Side-chain substitutions in a minibinder against a HicB family antitoxin

The binder covered a largely helical surface of a bacterial HicB family antitoxin, the antitoxin component of a type II toxin-antitoxin system. Along the target helix, acidic side chains were interspersed with small alanines, and neighbouring loops and strands added both nonpolar and charged groups.

Target sequence: MARSQLQFAYPMQVTEDDAGRLLARFPDFPEALTDAPDLETLLEEATDCLDEAVAARIAEGMPLPQPAQTVKGRVHRITLPAQTAAKAALYAALQDSGLTKSGLARRLGCDEKEVRRMLDPRHATRLPRIEAALDALGKRLVVHTEDVA

Starting binder, 92 residues: MSEEERMARLQILFALRALKRLTRGYGFKVEVKSDGHIIYKTRKGVLGEYKNGELLSFNKKISPSIKRIMDIAAKLATKIENPAELIKKHFQ

A model of the two together, with the target as the first chain:
């Protein structure tokens, strides 16, 4: 059975408190809590919060969960910024492969320090380098767009 | 260190970063005492105080998000060794 790739859109559950502030929770990232006075502000801050949570988990060598499929209530799906998503895809592919960072470095003809930078969302990496690393792991990066409501 | 403890340590650090973000402009600080006390505060005063993961008091005017994140961080601190060292290293 073919397994679909990890998709980097996570459900955010929104509730409202007695004062009218909006509260955001991510079931897949319980550490990623925030609140805001309105939805527009919440969506911006929640996207930043999710981005930080993903980067932190990658830095600590922790797995990235599959997005929860069923979340009750008021739900918005939050996509990662493209740069973070591409590095998260590489990170997940490396974990799936069972290779070490040094193993990937050998396949790419570079040193392990370069692999660590490629996996670090806070370092800039040219997209062709990420694509080459994914190719070395037998993966292809597929990019889609969707309409913004 | 076990995978579970490593996860808990990361979750504590992220929770504290979130608290710092949610209290920006007010000087977020964490005080960890030797007896298992953890105090979350800003220049405007104490946000909440915990001992061994149990809530002792909190400012009832803080947002529910801040309260929940403090509760989570305090409970997680009971699941790791030497939470004072972790917090001091990253949030001096």
């Amino acid at each position: 059975m073919a397994r679909s790739q990890l998709q980097f859109a996570y459900p955010m559950q929104v509730t409202e408190d007695d004062a009218g502030r909006l509260l955001a929770r991510f079931p897949d990232f319980p550490e990623a809590l925030t609140d805001a006075p309105d939805l527009e502000t919440l969506l911006e801050e929640a996207t930043d919060c999710l981005d930080e949570a993903v980067a932190a988990r990658i830095a600590e060598g922790m797995p990235l969960p599959q997005p929860a499929q069923t979340v009750k209530g008021r739900v918005h799906r939050i996509t990662l910024p493209a740069q973070t998503a591409a590095k998260a895809a590489l990170y997940a592919a490396l974990q799936d492969s069972g290779l070490t960072k040094s193993g990937l470095a050998r396949r790419l003809g570079c040193d392990e320090k370069e692999v660590r930078r490629m996996l670090d969302p806070r370092h800039a990496t040219r997209l062709p380098r990420i694509e080459a690393a994914l190719d070395a792991l037998g993966k292809r990066l597929v990019v889609h767009t969707e309409d913004v409501a | 260190m076990s995978e579970e403890e490593r996860m808990a340590r990361l979750q504590i650090l992220f929770a504290l970063r979130a608290l710092k973000r949610l209290t920006r402009g007010y000087g977020f600080k964490v005080e960890v005492k030797s007896d298992g006390h953890i105090i979350y505060k800003t220049r405007k005063g104490v946000l909440g105080e915990y001992k061994n993961g149990e809530l002792l008091s909190f400012n009832k005017k803080i947002s529910p998000s801040i309260k929940r994140i403090m509760d989570i961080a305090a409970k997680l601190a009971t699941k790791i060794e030497n939470p004072a060292e972790l917090i001091k290293k990253h949030f001096q």

All structures and changes in binding described here were computed, and none was measured.

In the starting model, the binder's first helix laid Met7, Leu10 and Phe14 against the target and paired Arg21 with target Glu52. Pro64 and Ser65 of its second helix touched target Asp17 and Asp35, respectively. Each round applied one or more substitutions to the best binder so far, called the current lead, and was judged against it.

Round 1. F14I+R21I weakened the modelled interaction, and neither substitution was kept. In the current lead, binder Phe14 rested against target Glu31, Cys49, Glu52, Ala53 and Ala56, while binder Arg21 formed a salt bridge with Glu52. Isoleucine offers neither a broad ring nor a charge, so either loss could have mattered. The variant could not be placed reliably on the target.

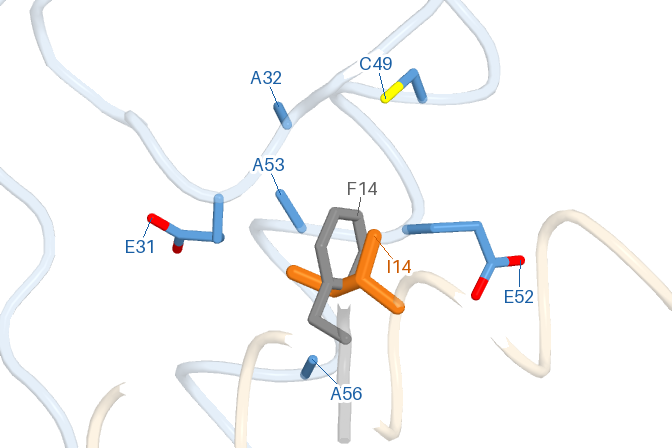
F14I beside target Cys49, Glu52, Ala53 and Ala56, with the old side chain in gray, the new one in orange and target residues in blue. The close-ups each come from a single predicted structure, whose polar contacts are dashed; the description keeps to bonds found in a majority of the models.

Round 2. The L10A variant was predicted to bind more weakly and was set aside. Binder Leu10 had lain against target Glu60 and Met62. Trimming it to a methyl group probably removed packing that the starting design relied on, although the variant's position was too uncertain to confirm this.

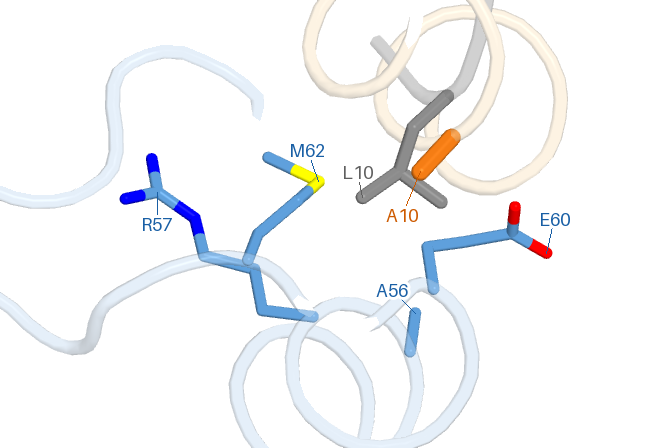
L10A with target Ala56, Arg57, Glu60 and Met62.

Round 3. L13F+F14Y underperformed in silico and was dropped. On the binder's first helix, Leu13 had made no stable target contact, whereas Phe14 sat on the patch around target Cys49 and Ala53. A hydroxyl may have been costly to bury there, or the added ring at position 13 may have crowded the interface. No dependable model of the complex emerged, and the effects could not be separated.

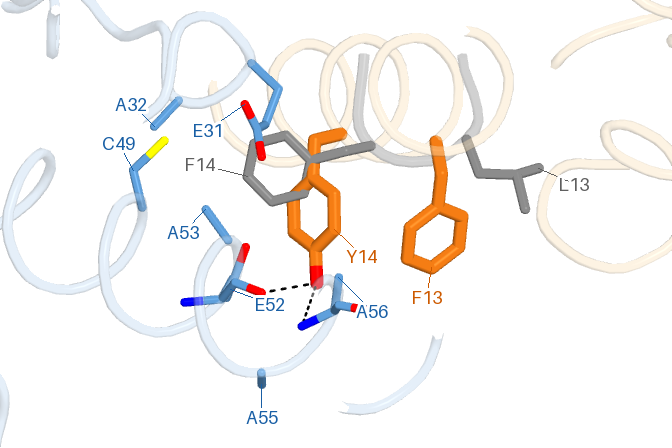
L13F+F14Y near target Glu31, Cys49, Glu52, Ala53 and Ala56.

Round 4. With R24Y, the modelled interaction became weaker, so the starting design remained the current lead. Binder Arg24 lay in a loop and had no consistent partner on the target, and the variant's placement was uncertain. The contacts did not explain the result, though a positive charge may have offered some long-range attraction to this acidic surface.

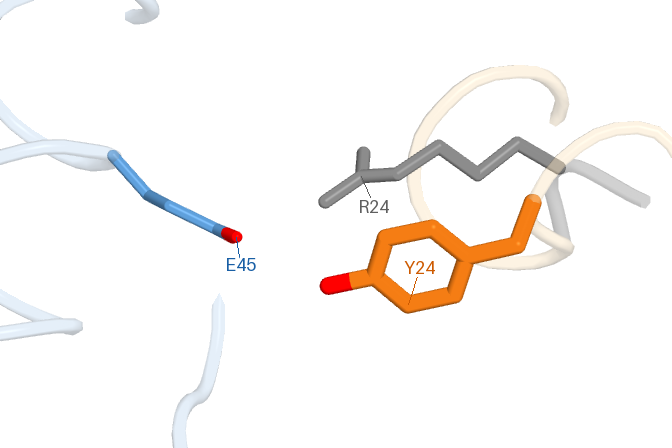
R24Y near target Glu45, with the variant laid onto the earlier design's pose.

Round 5. R17F outperformed the starting design in silico and became the current lead. Arg17, on the binder's first helix, had only grazed target Ala56, but phenylalanine lay against Glu52, Ala55, Ala56 and Arg122. The small alanines plausibly offered a flat, nonpolar surface better suited to a ring than to a flexible, charged chain. The binder also shifted: its Arg9 gained a salt bridge with target Glu60, its Leu13 reached the same glutamate, and its Leu10 met target Glu31.

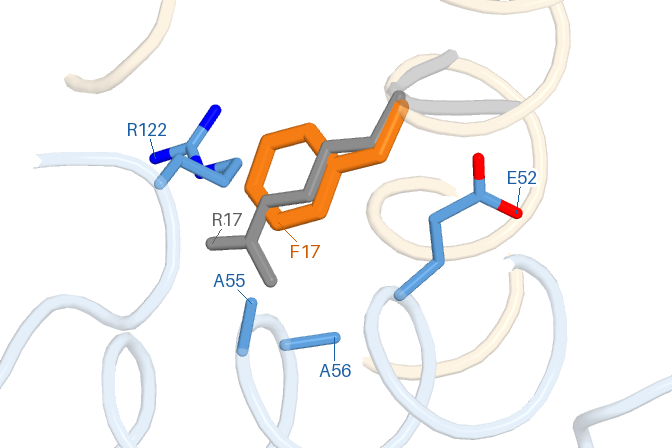
R17F with target Glu52, Ala55, Ala56 and Arg122, the old binder laid onto the new pose.

Round 6. L10Y was predicted to bind far more weakly and was rejected. In the shifted arrangement, binder Leu10 was surrounded by target Glu31, Ala56, Arg57 and Met62. A long, rigid tyrosine probably did not fit that space, but there was no trustworthy structure in which to check for a clash.

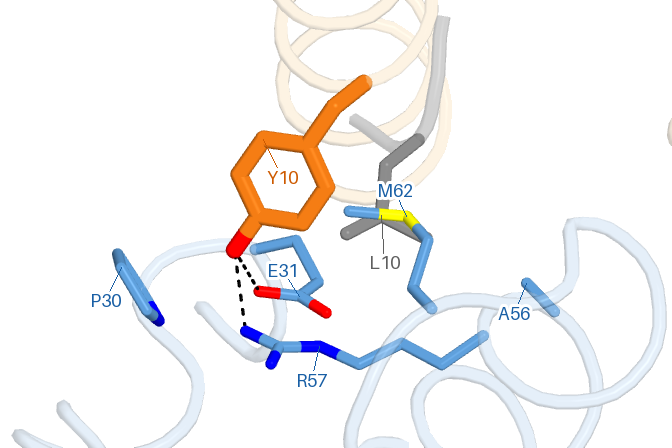
L10Y among target Pro30, Glu31, Ala56, Arg57 and Met62.

Round 7. L10A, now made alongside Phe17, strengthened the modelled interaction and was carried forward. Where leucine had pressed against the target, alanine only brushed its Ala56, Glu60 and Met62. Nearby, binder Arg6 gained a hydrogen bond to the Glu60 backbone, and binder Met7 and Arg9 gained packing against Met62 and Glu60, respectively. Binder Lys89 and His90 lost their links to Glu60, while a like-charge approach between binder Arg68 and target Arg21 disappeared. The contrast with round 2 suggested that a small residue helped the helix settle only once Phe17 had repositioned it.

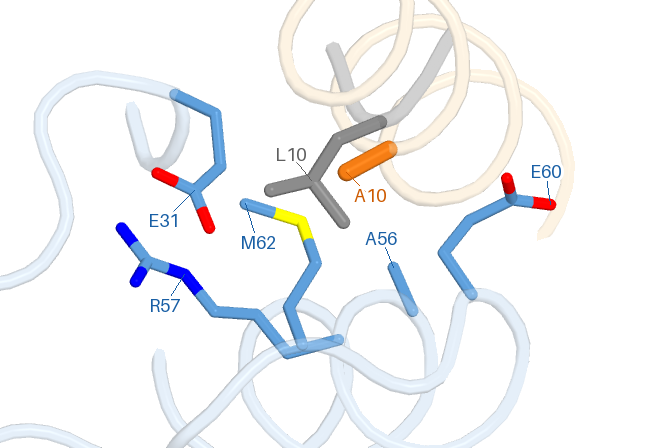
L10A with target Glu31, Ala56, Arg57, Glu60 and Met62.

Round 8. F17R+A18R underperformed by a wide margin in silico and was discarded. Binder position 17 lost its contacts around target Ala55 and Ala56. Binder Arg18 reached target Cys49, whereas Ala18 had lightly touched Glu52. The binder moved and picked up contacts elsewhere, but its Arg9 separated from target Glu60 and its Leu13 from Ala56. Loss of the ring was a likely contributor, given round 5, although the bulkier Arg18 may have shared responsibility.

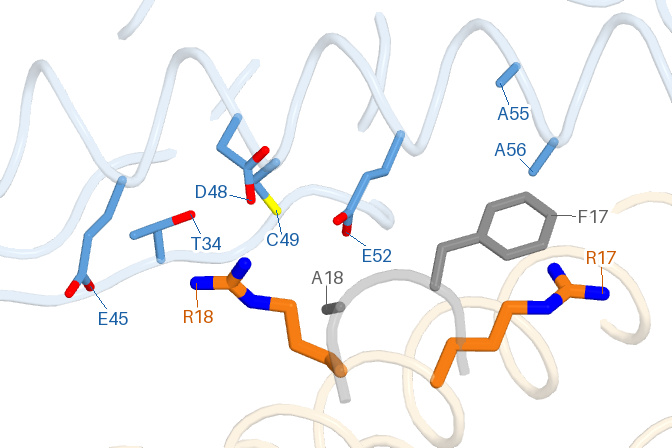
F17R+A18R near target Asp48, Cys49, Glu52, Ala55 and Ala56.

Round 9. After M7I, predicted binding was weaker, and methionine was retained. Met7, early in the binder's first helix, had contacted target Glu31 and Met62, while isoleucine kept only a glancing contact with Met62. The shorter, branched side chain probably lacked the reach and flexibility to follow these target loops.

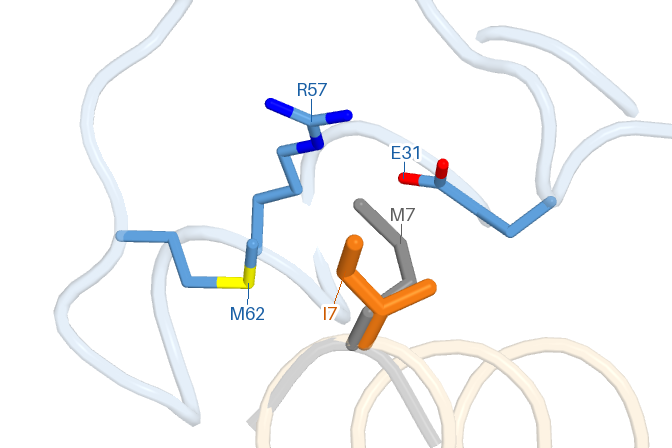
M7I beside target Glu31, Arg57 and Met62.

Round 10. A18M left the modelled interaction essentially unchanged and was not adopted. Methionine turned the light contact between binder Ala18 and target Glu52 into fuller packing. Meanwhile, binder Arg21 exchanged a salt bridge with target Glu45 for one with Asp51. The position apparently had room for a longer, flexible side chain, but filling it brought no net benefit.

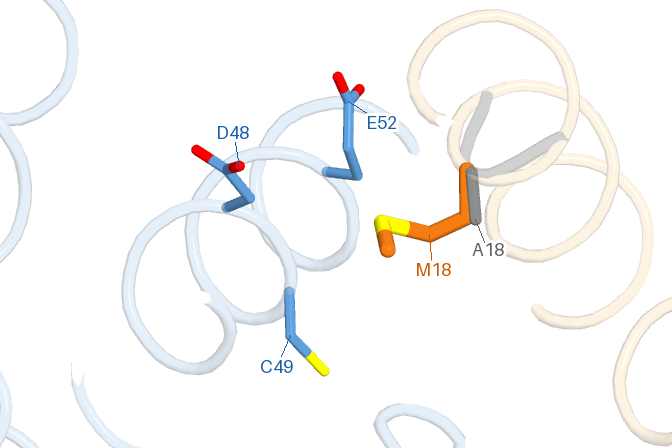
A18M with target Asp48, Cys49 and Glu52.

Round 11. R6E made the modelled interaction much weaker, so arginine stayed. Binder Arg6 had donated a hydrogen bond to the backbone of target Glu60 and leaned on Met62. Glutamate cannot donate that bond, and its negative charge was probably repelled by Glu60. The variant had no well-defined position on the target.

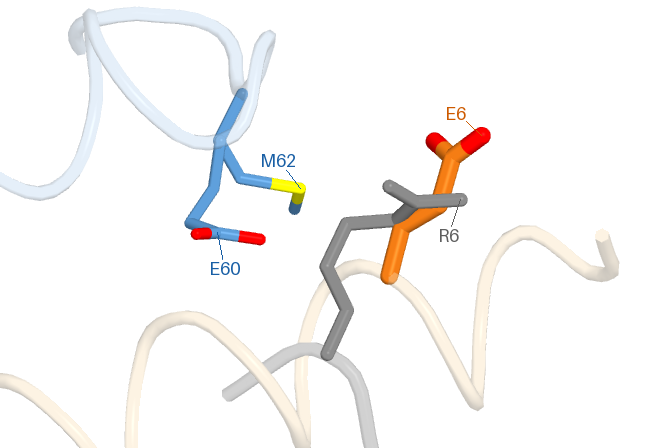
R6E near target Glu60 and Met62.

Round 12. The R9Y variant was predicted to bind far more weakly and was not taken further. Binder Arg9 had run alongside target Glu60 and formed a salt bridge with it. Tyrosine could supply surface but no positive charge, which suggested that the ion pair mattered. The modelled complex was too uncertain to show where the ring went.

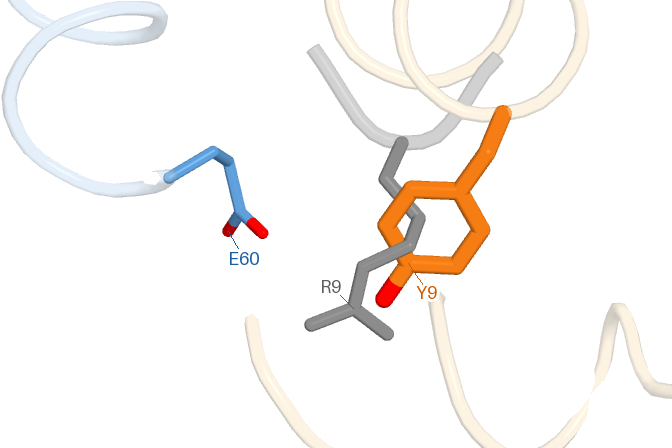
R9Y beside target Glu60.

Round 13. R21I, made alone this time, underperformed heavily in silico and was rejected. Binder Arg21 had formed salt bridges with target Glu45, Asp48 and Glu52, also packing against the latter pair. The variant adopted a different pose, with Ile21 against target Pro30. A long, positive side chain therefore seemed to hold the binder in register on this acidic stretch of helix, which a short hydrocarbon could not do.

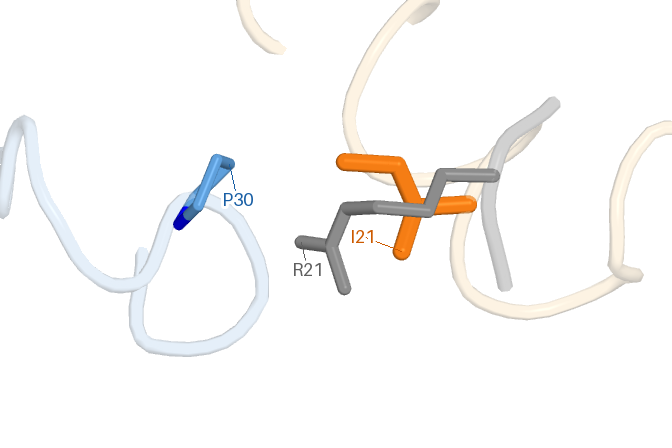
R21I with target Pro30, the old binder laid onto the new pose.

Round 14. K20E+F91V was predicted to bind more tightly, and both substitutions entered the current lead. Lys20, on the binder's first helix, had lacked a stable partner, whereas glutamate formed a salt bridge with target Arg122. Binder position 91, in a loop, made no lasting target contact with either side chain. The new charge pair was the more visible explanation, but neither substitution was tested alone, so the gain could be assigned only to the combination.

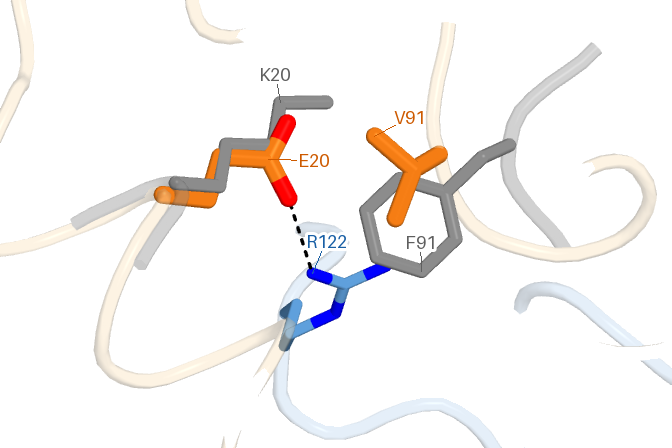
The K20E+F91V variant in close-up, with target Arg122.

Round 15. With I69Y, the modelled interaction grew stronger, and the substitution was kept. Ile69, on the binder's second helix, had not engaged the target consistently. Tyrosine formed hydrogen bonds with the backbone of target Leu33 and with Thr34, probably because its ring carried a hydroxyl far enough to reach them. Elsewhere, binder Arg6 gained a salt bridge with target Glu60, and binder Gln11 bonded to the backbone of target Glu31, which binder Phe14 no longer touched.

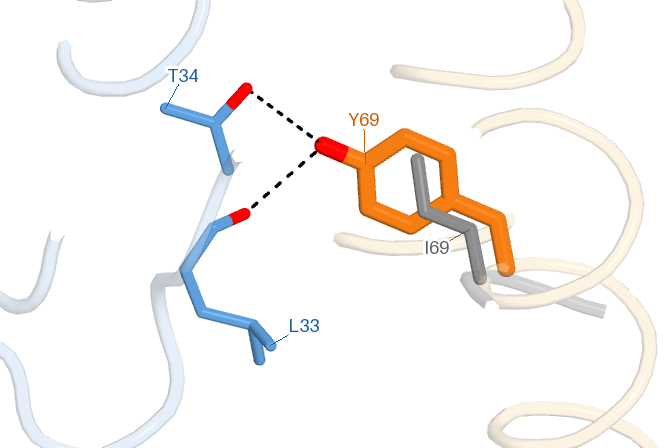
I69Y with target Leu33 and Thr34.

Round 16. L13W sharply weakened the modelled interaction and was dropped. Binder Leu13 had rested on target Ala56 and Glu60. Tryptophan kept those contacts, reached Ala59 and added a hydrogen bond to Glu60, but binder Arg6 lost its salt bridge to that glutamate. The large indole may have disturbed the charge pairing there, although the contacts alone did not account for the size of the loss.

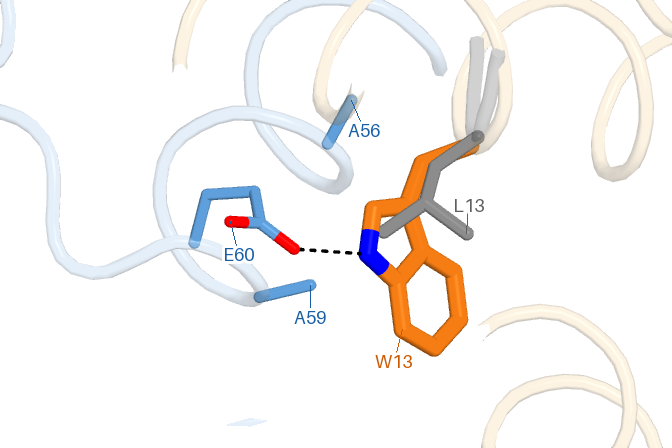
L13W beside target Ala56, Ala59 and Glu60.

Round 17. F17Y performed on a par with the current lead in silico, and phenylalanine was retained. Both rings lay against target Glu52, Ala55, Ala56 and Arg122. The hydroxyl added no evident interaction, which suggested that the aromatic surface was the useful feature at this binder position.

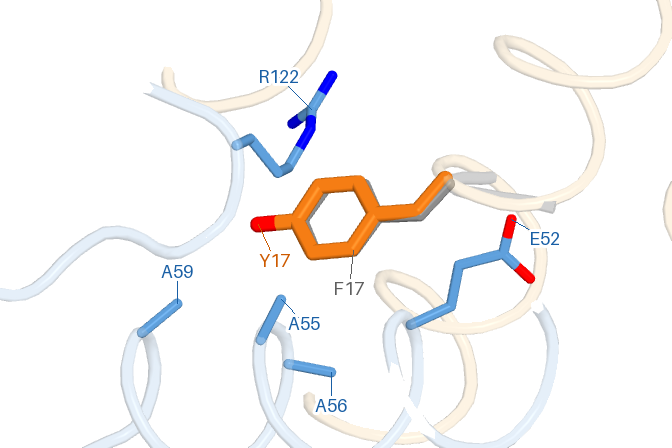
F17Y with target Glu52, Ala55, Ala56, Ala59 and Arg122.

Round 18. Y40F made no appreciable difference to predicted binding and was not adopted. Position 40, on the binder's second strand, had no persistent target contact before or after, so its hydroxyl probably contributed little to the interface.

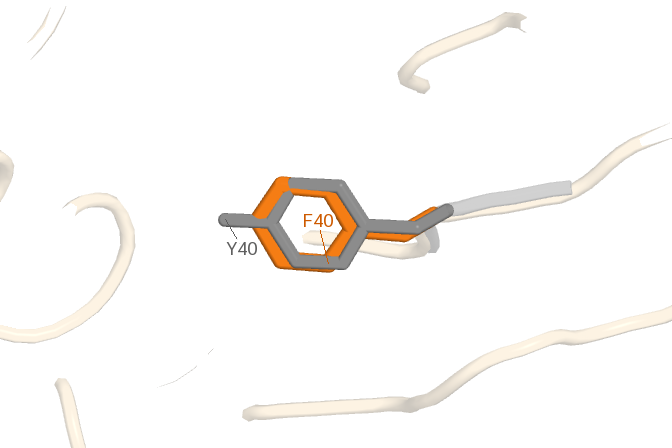
Y40F, with no target residue close enough to be drawn.

The best design overall was the one from round 15, carrying L10A+R17F+K20E+I69Y+F91V. It far outperformed the starting design in silico, and its interface was predicted with confidence.

Final binder: MSEEERMARAQILFALFALERLTRGYGFKVEVKSDGHIIYKTRKGVLGEYKNGELLSFNKKISPSIKRYMDIAAKLATKIENPAELIKKHVQ

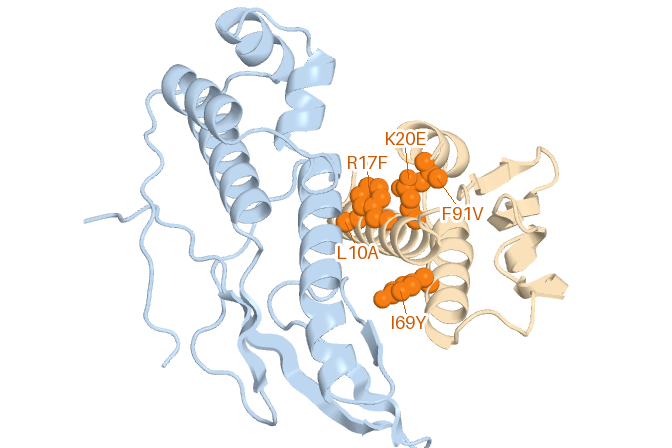
The whole final complex, with the target in pale blue, the binder in pale orange and side chains that differ from the start as orange spheres.

Taken together, the predictions favored a binder helix with a nonpolar middle and charged side chains on either side. In the middle, binder Phe14 covered target Ala32, Leu33, Cys49, Glu52 and Ala53, though it was only ever replaced together with another residue. Position 17 was best served by a ring, either phenylalanine or tyrosine, over target Ala55 and Ala56. On one side, binder Arg6 and Arg9 paired with target Glu60, and flexible Met7 reached target Glu31 and Met62. On the other, binder Arg21 engaged target Glu45, Asp48 and Glu52, while binder Glu20, favored as part of a combination, paired with target Arg122. From the second helix, Tyr69 supplied hydrogen bonds to target Leu33 and Thr34, and Ser65 and Arg68 contacted target Asp35.

The predictions argued against giving up the arginines at binder positions 6, 9 and 21, shortening Met7 to isoleucine, or placing bulky rings at positions 10 and 13. They preferred leucine at 13 and alanine at 10, the latter only with Phe17 in place, so the size of each side chain is best judged against the pose that the binder currently adopts.